The target was a bacterial addiction module antidote protein of the HigA family, or possibly one domain of it. The site was a largely helical surface with adjoining loops, and the binder was a 121-residue nanobody.

Target sequence: MIHEPLHPGEIIKELCINATGLTVTQVAKKLGVDRTTFSRLINGHAGISPEMAVRLSIALETPAAMWMNLQRDFDLYKAEKRRKKLRVEKITQAAA

Starting nanobody sequence: QVQLVESGGGLVQAGGSLRLSCAASGFISSLGSIRWYRQAPGKEREWVAAILTSSGSTYYADSVKGRFTISRDNAKNTVYLQMNSLKPEDTAVYYCNVVKLTSYRRLEDYWGQGTQVTVSA

Modelled complex:
């Protein structure tokens, strides 16, 4: 949680493109999605939806939950960077 | 930390075969890839073949398709490159490469020192 995680799209790009020699168009077809949808994902302009996590799990023979965990860790890291800007108080009961 | 040691290189006549081995020490995650690259004198390093650790699916550069086969023995933590129908243009130093996803959601990249393959006409 204290390390800066890669955007999940970078991991997907590494495994689906860099490791395979396949094109973005070829991988998008295998995933059953528009090329633009896949391109936005691997370039960090979109996150992994639950549906995309299932598609990746089928294509790469991985647990779908693993993909959701990558997205969770990235999103939490980003949110924690803004911690000091959040105006939040402990939920307590003040004495009268 | 992963350490990689290649072996199996040598001198062979055109049309011959060699099997390269890449022995890994250290943990290779279920989400990663193991790859072979080669570099001929005066040329840039080029990708040759890969195997995904999650599925065991294999992929090849067009120049070696049908002649080379990548395989993995998980029990020995070793990856092989079976090279058949060798040509003089296959002459290069062959490198094993591992890319793995860490528990901290980063990619780590490891290389062996390489093994020389020389194919005589």
């Amino acid at each position: 949680m204290i390390h800066e995680p890669l955007h999940p799209g970078e991991i997907i790009k590494e495994l689906c493109i860099n490791a395979t020699g396949l094109t973005v168009t070829q991988v998008a077809k295998k995933l059953g999605v528009d090329r633009t949808t896949f391109s936005r994902l691997i370039n960090g302009h979109a996150g992994i939806s639950p549906e995309m996590a299932v598609r990746l799990s089928i294509a790469l023979e991985t647990p779908a939950a693993m993909w959701m965990n990558l997205q969770r860790d990235f999103d939490l890291y980003k949110a924690e960077k803004r911690r000091k800007k959040l105006r939040v108080e402990k939920i307590t009961q003040a004495a009268a | 930390q992963v350490q990689l040691v290649e072996s199996g290189g040598g001198l062979v006549q055109a049309g011959g075969s060699l099997r390269l081995s890449c022995a890994a020490s250290g943990f290779i995650s279920s989400l990663g890839s193991i790859r072979w690259y080669r570099q001929a004198p005066g040329k840039e390093r080029e990708w040759v073949a890969a195997i995904l650790t999650s599925s065991g699916s294999t992929y090849y550069a067009d120049s070696v398709k049908g002649r080379f086969t990548i395989s993995r023995d998980n029990a020995k933590n070793t990856v092989y490159l079976q090279m058949n129908s060798l040509k003089p243009e296959d002459t290069a130093v062959y490198y094993c490469n591992v890319v793995k996803l860490t528990s901290y959601r980063r990619l780590e990249d490891y290389w062996g020192q390489g093994t020389q393959v020389t194919v005589s006409a």

Residues are numbered sequentially along each chain, without an antibody numbering scheme. All structures and all effects of sequence changes were computed, and none was measured.

The site included nonpolar target residues such as L6, I11, L15, L60 and M66, the acidic E14 and E61, and the A19–T20–G21 loop. Each trial modified the best design so far, called the parent sequence.

Trial 1 made the change Y59N in CDR2, where the tyrosine lay against target T20. The variant was predicted to bind worse and was dropped. Asparagine still reached T20, but its small polar side chain probably covered it less well.

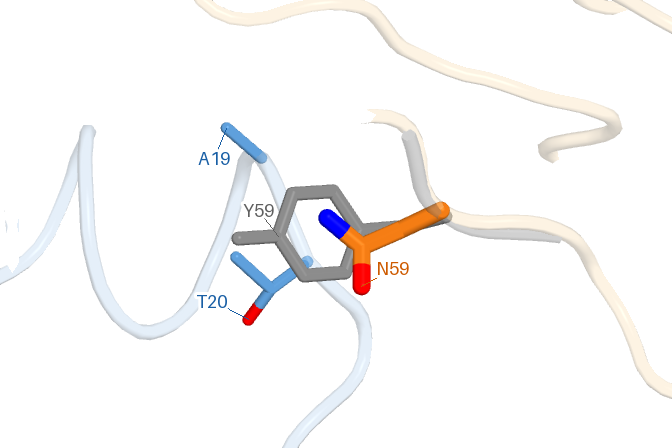
Y59N beside target A19 and T20, with the old side chain in gray, the new one in orange and target residues in blue. Here and below, any dashes link polar atoms that lie close in one sampled model; the description keeps to bonds found in a majority of the models.

Trial 2 changed the same T20-facing tyrosine by Y59F. Computed binding went up, and this became the parent sequence. Phenylalanine kept the T20 contact, suggesting that the ring was useful while the hydroxyl may have been costly to bury.

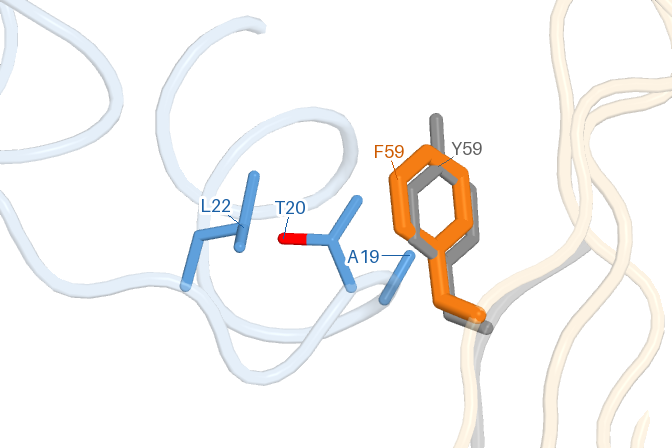
Y59F with target A19, T20 and L22.

Trial 3 combined L31I in CDR1 with R106Y in CDR3. The leucine touched target L15, M66 and W67, and the arginine hydrogen-bonded to the backbone of target E4. The pair ranked about level with the parent sequence and was not kept. I31 contacted T62 and M66, while Y106 met target H3 and binder Y104 left it, so gains and losses may have cancelled.

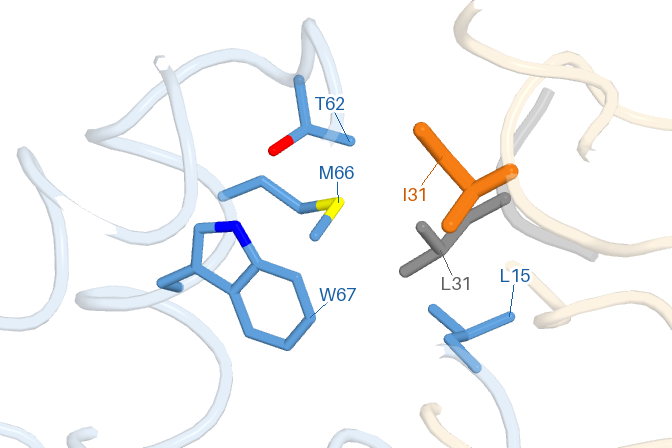
L31I among target L15, T62, M66 and W67.

Trial 4 introduced L52Y at a CDR2 residue that only grazed target L15, A19 and L60. Predicted binding was essentially unchanged, and the leucine stayed. The tyrosine hydrogen-bonded to the L15 backbone and rested on T20, and binder S33 engaged A19. These gains were possibly offset as binder L31, S54 and S55 lost contact with W67, L60 and E61, respectively.

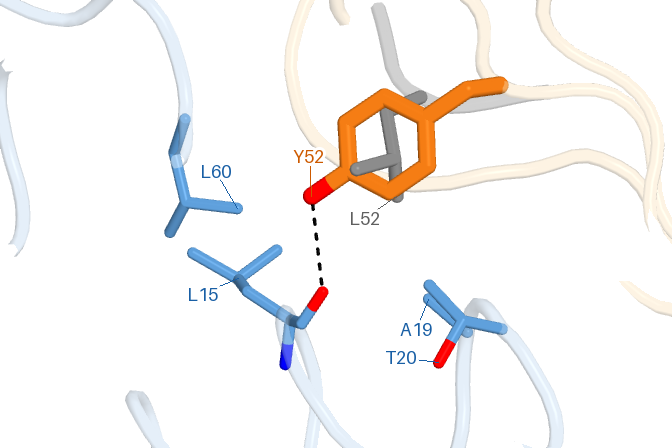
L52Y with target L15, A19, T20 and L60.

In trial 5, G32F replaced a CDR1 glycine that scarcely reached target L15. The variant ranked much the same and was set aside. The ring did settle against L15 and M66, so added nonpolar contact was not by itself enough.

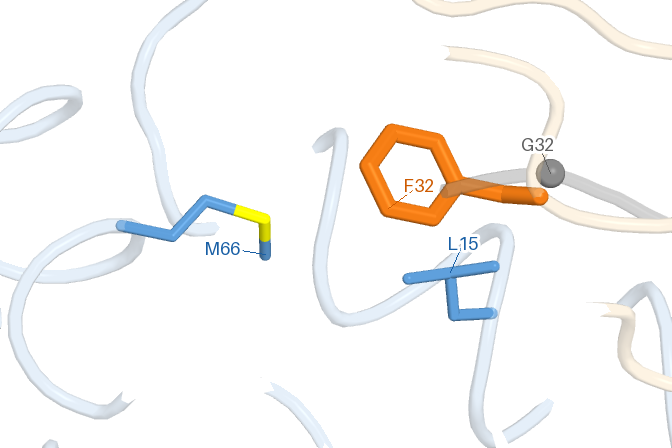
G32F next to target L15 and M66.

Trial 6 tested I28L, at a CDR1 position with no persistent target contact. Computed binding held steady, and the change was not adopted. Leucine also stayed clear of the target, consistent with a position outside the interface.

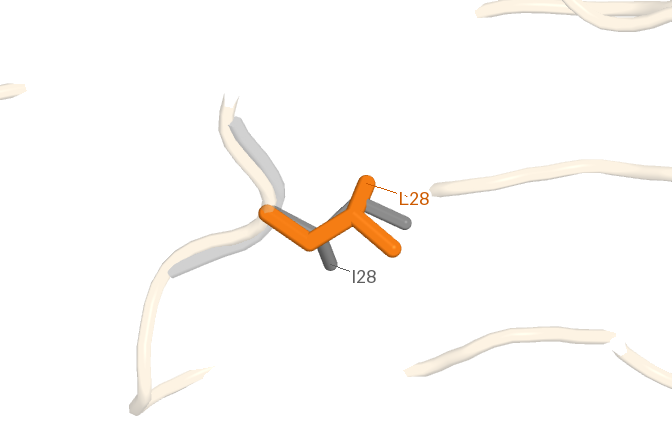
I28L, with no target residue near enough to be drawn.

Trial 7 paired S55T and F59Y in CDR2, where the serine touched target E61 and the phenylalanine touched T20. The pair was a poorer predicted binder and was discarded. T55 reached L60 as well as E61, and Y59 remained on T20. Given trial 2, the restored hydroxyl at position 59 was the likelier cause.

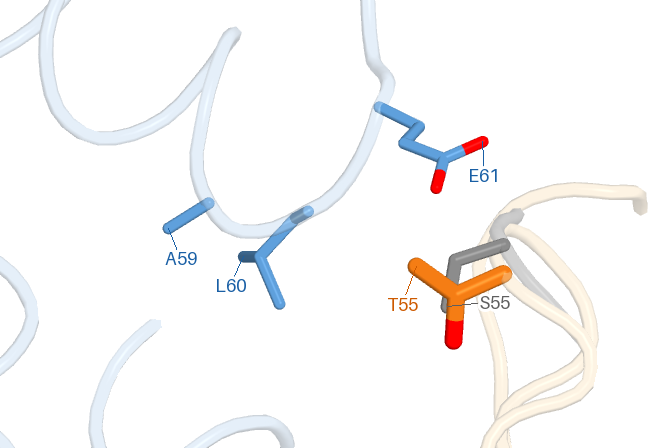
S55T beside target A59, L60 and E61.

Trial 8 applied Y104H to the CDR3 tyrosine resting on target H3. The ranking hardly moved, and the parent sequence stood. Histidine made the same contact, so either ring appeared adequate there.

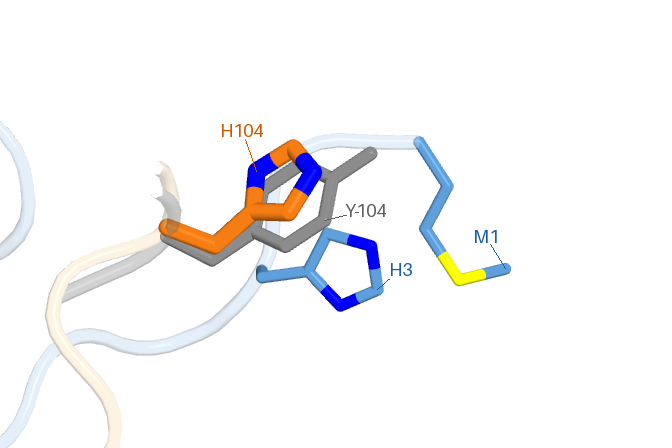
Y104H near target M1 and H3.

Trial 9 returned to the glycine at the edge of target L15 with G32M. Predicted binding neither rose nor fell appreciably, and glycine was retained. Methionine contacted I11 and L15, and binder R106 gained contact with E4, but binder L31 lost L15, M66 and W67. The new side chain seemed to displace existing packing as much as add to it.

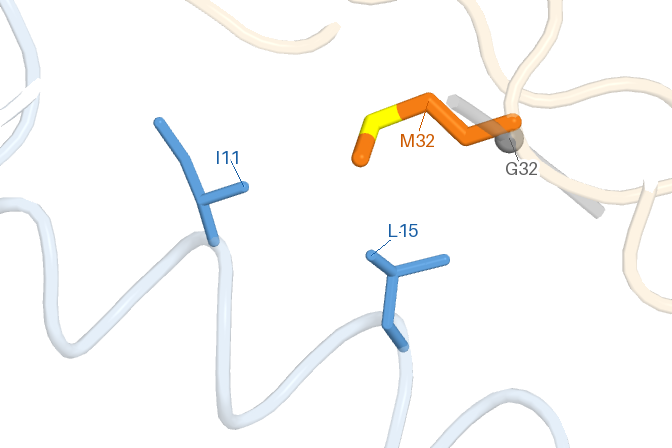
G32M with target I11 and L15.

Trial 10 made S55E at the serine adjoining target E61. The change was predicted to destabilize the complex greatly and was rejected. It placed one carboxylate close to another, making charge repulsion the probable reason. The contacts of binder L31 with W67 and binder Y104 with H3 also disappeared.

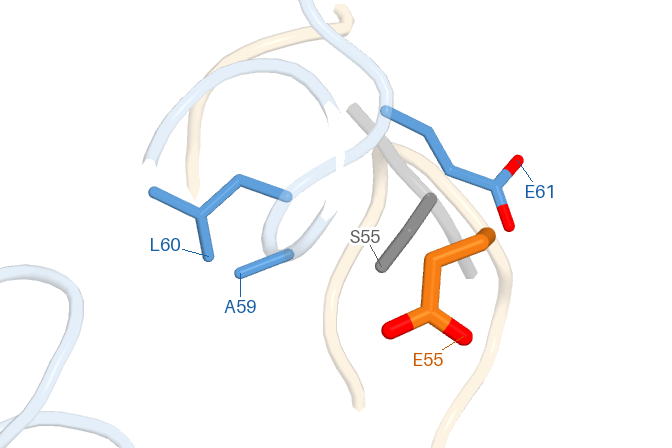
S55E beside target A59, L60 and E61.

Trial 11 combined R105G and D109Y in CDR3. The arginine packed against target P5, L70 and D73, formed a salt bridge with D73, lay near the like-charged R72, and shared a backbone hydrogen bond with L6. The aspartate had no lasting target contact. Together the changes were predicted to stabilize the complex, and both entered the parent sequence.

G105 kept only the backbone bond to L6, while Y109 packed against target E14 and hydrogen-bonded to it. Binder V99 left E14, but R35 gained a bond to its backbone, and binder A50 and R106 gained contacts with A19 and E4, respectively. Better engagement of E14, relief of repulsion from R72, or both could explain the gain, since neither change was tested alone.

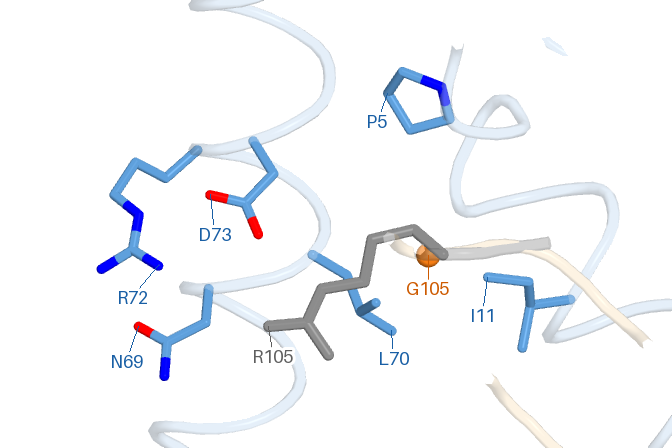
R105G with target P5, I11, L70, R72 and D73.

Trial 12 placed L31F at the leucine contacting target L15, M66 and W67. The variant was an equivalent predicted binder and was not carried forward. Phenylalanine lay against T62, P63 and M66 instead, and binder L101 gained M66, while binder W47 and A50 lost A19. The packing appeared to be redistributed without net benefit.

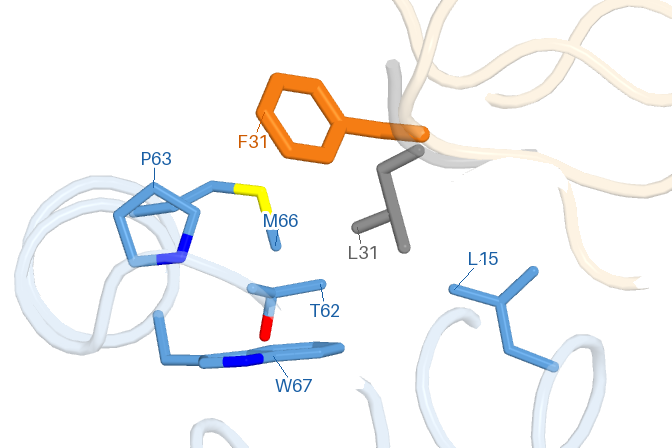
L31F among target L15, T62, P63, M66 and W67.

Trial 13 tested R35M in CDR1. This arginine formed a salt bridge with target E14, hydrogen-bonded to its backbone and touched A19. Computed binding fell sharply, so arginine stayed. Methionine retained only the A19 contact, and binder A50 lost its own. A neutral side chain could not replace the polar bonds to E14, which probably accounted for the drop.

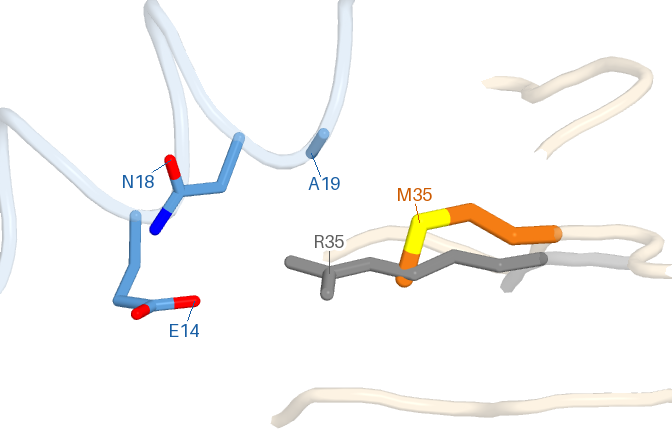
R35M facing target E14, N18 and A19.

In trial 14, F59L replaced the ring lying on target T20. The variant ranked far worse and was dropped. Leucine still touched T20, but binder R35 lost its bond to the E14 backbone and binder A50 lost A19. Nonpolar character alone seemed insufficient, perhaps because the flat ring also helped seat neighboring residues.

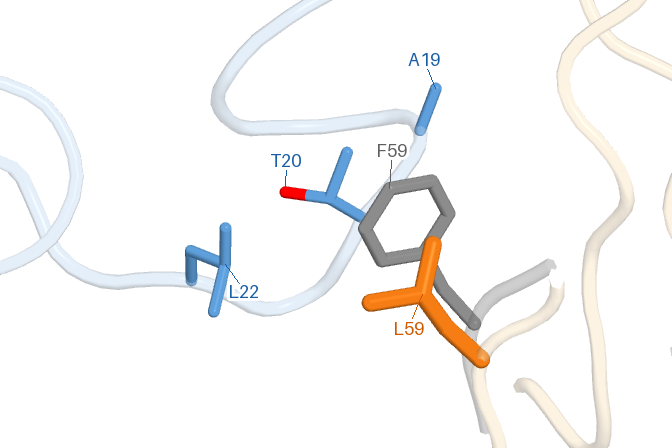
F59L with target A19, T20 and L22.

Trial 15 combined F59Q, at the T20 contact, with R106F, at the arginine that touched target E4 and bonded to its backbone. The pair was predicted to bind far worse and was not kept. No reliable pose emerged, so new contacts could not be assigned. Losing the ring at position 59 fitted earlier results, but R106F may also have contributed.

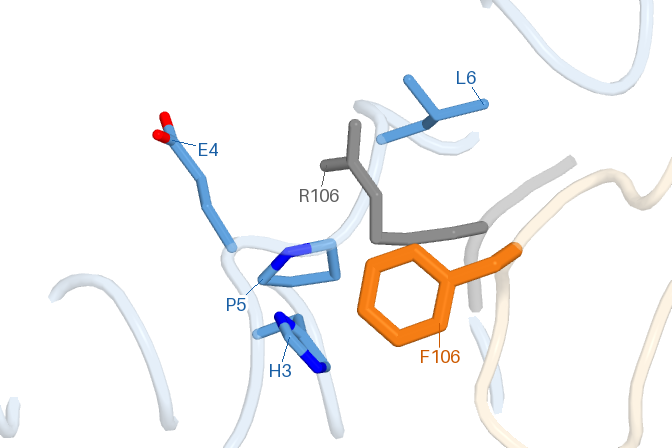
R106F near target H3, E4, P5 and L6.

Trial 16 introduced A50Y and S55Y in CDR2, where the alanine touched target A19 and the serine touched E61. Computed binding dropped steeply, and both changes were discarded. The nanobody adopted a different pose, with Y50 hydrogen-bonded to target E10 and Y55 against E14, N18 and A19. One or both rings may have been too bulky for the original arrangement.

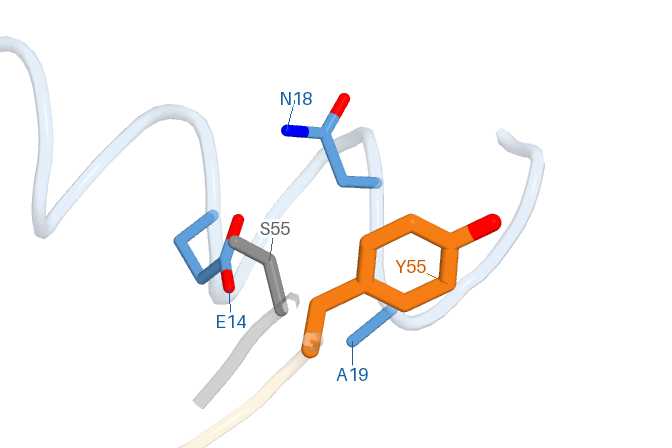
S55Y with target E14, N18 and A19, with the old binder laid onto the new pose.

Trial 17 made S55T alone, again at the serine next to target E61. This was a better predicted binder and became the parent sequence. Threonine contacted both L60 and E61, and binder L31 gained T62, although binder L101 lost L70. The extra methyl group plausibly added packing without adding charge, which supported attributing the loss in trial 7 to F59Y.

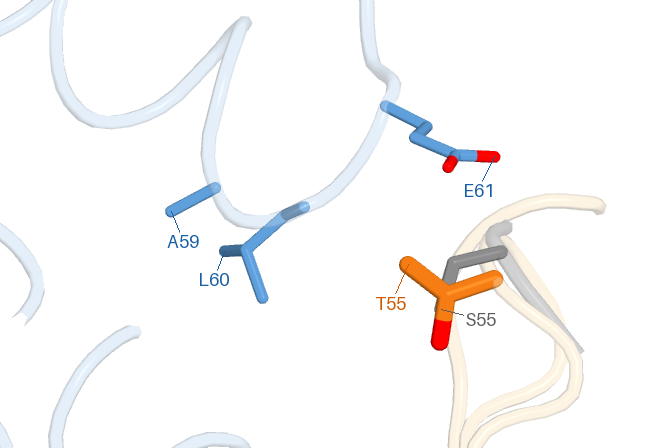
S55T with target A59, L60 and E61.

Trial 18 applied S54E to the CDR2 serine that hydrogen-bonded to the backbone of target L60. The variant ranked much worse and was rejected. Glutamate lost that bond and only brushed L60, E61 and T62. Binder V99 and L101 regained contacts, but W47 and A50 lost target A19, and L52 lost target L15. The missing hydrogen bond and a negative charge near E61 were both plausible causes.

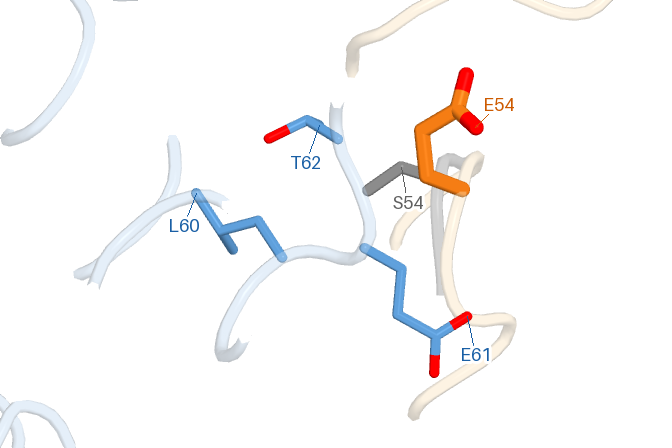
S54E near target L60, E61 and T62.

Trial 19 paired L31I with G105R. The leucine touched target L15, T62, M66 and W67, and the glycine shared a backbone hydrogen bond with L6. The pair was predicted to destabilize the complex severely, and the parent sequence stood. I31 kept only T62 and M66, and binder W47 and A50 lost A19. R105 regained the D73 salt bridge and L70 contact, but sat near R72 and lacked the L6 bond. Because L31I had been tolerated alongside R106Y, the arginine was the stronger suspect, though it was not isolated.

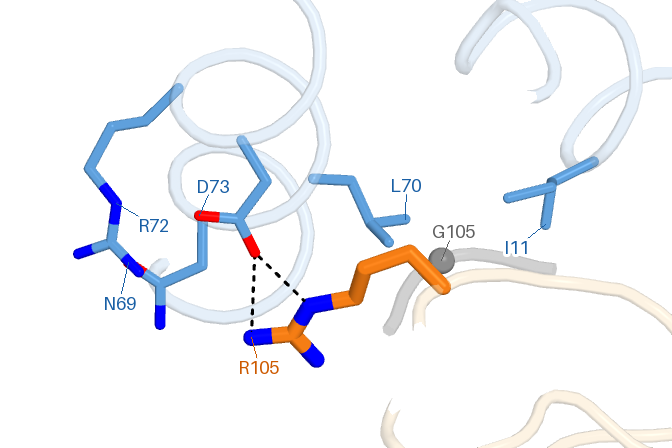
G105R with target I11, L70, R72 and D73.

The best design was that of trial 17, carrying S55T, Y59F, R105G and D109Y. It ranked far better than the starting nanobody, and its interface was predicted with confidence.

Final nanobody sequence: QVQLVESGGGLVQAGGSLRLSCAASGFISSLGSIRWYRQAPGKEREWVAAILTSTGSTFYADSVKGRFTISRDNAKNTVYLQMNSLKPEDTAVYYCNVVKLTSYGRLEYYWGQGTQVTVSA

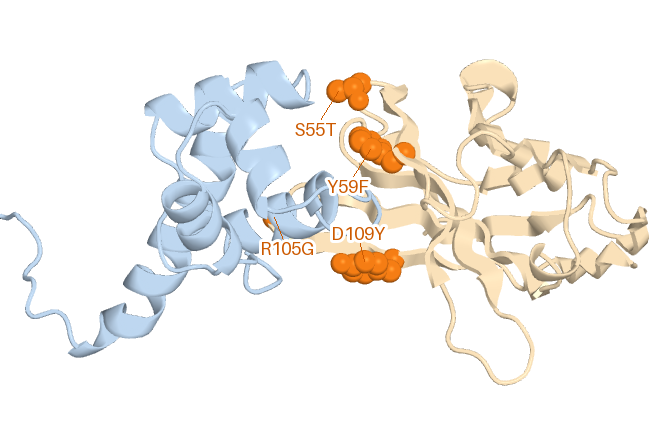
The final complex, with the target in pale blue, the binder in pale orange and side chains that differ from the start as orange spheres.

Overall, the predictions favored a binder that met target E14 with arginine at position 35 and covered T20 with phenylalanine at 59. Near target L60 and E61, they favored small, neutral hydroxyl side chains: serine at 54 for the backbone hydrogen bond and threonine at 55 for packing. Glycine at 105, bonded to the L6 backbone, and tyrosine at 109, on E14, were favored as a pair. Binder L31, W47, A50, L52, L101 and L107 supplied nonpolar packing, and R106 held the E4 backbone.

The predictions disfavored acidic residues near target E61, loss of the positive charge at 35, nonaromatic residues at 59, paired large rings at 50 and 55 and, less certainly, arginine at 105 beside target R72. Larger side chains at 31, 32 and 52 made new contacts but brought no predicted gain.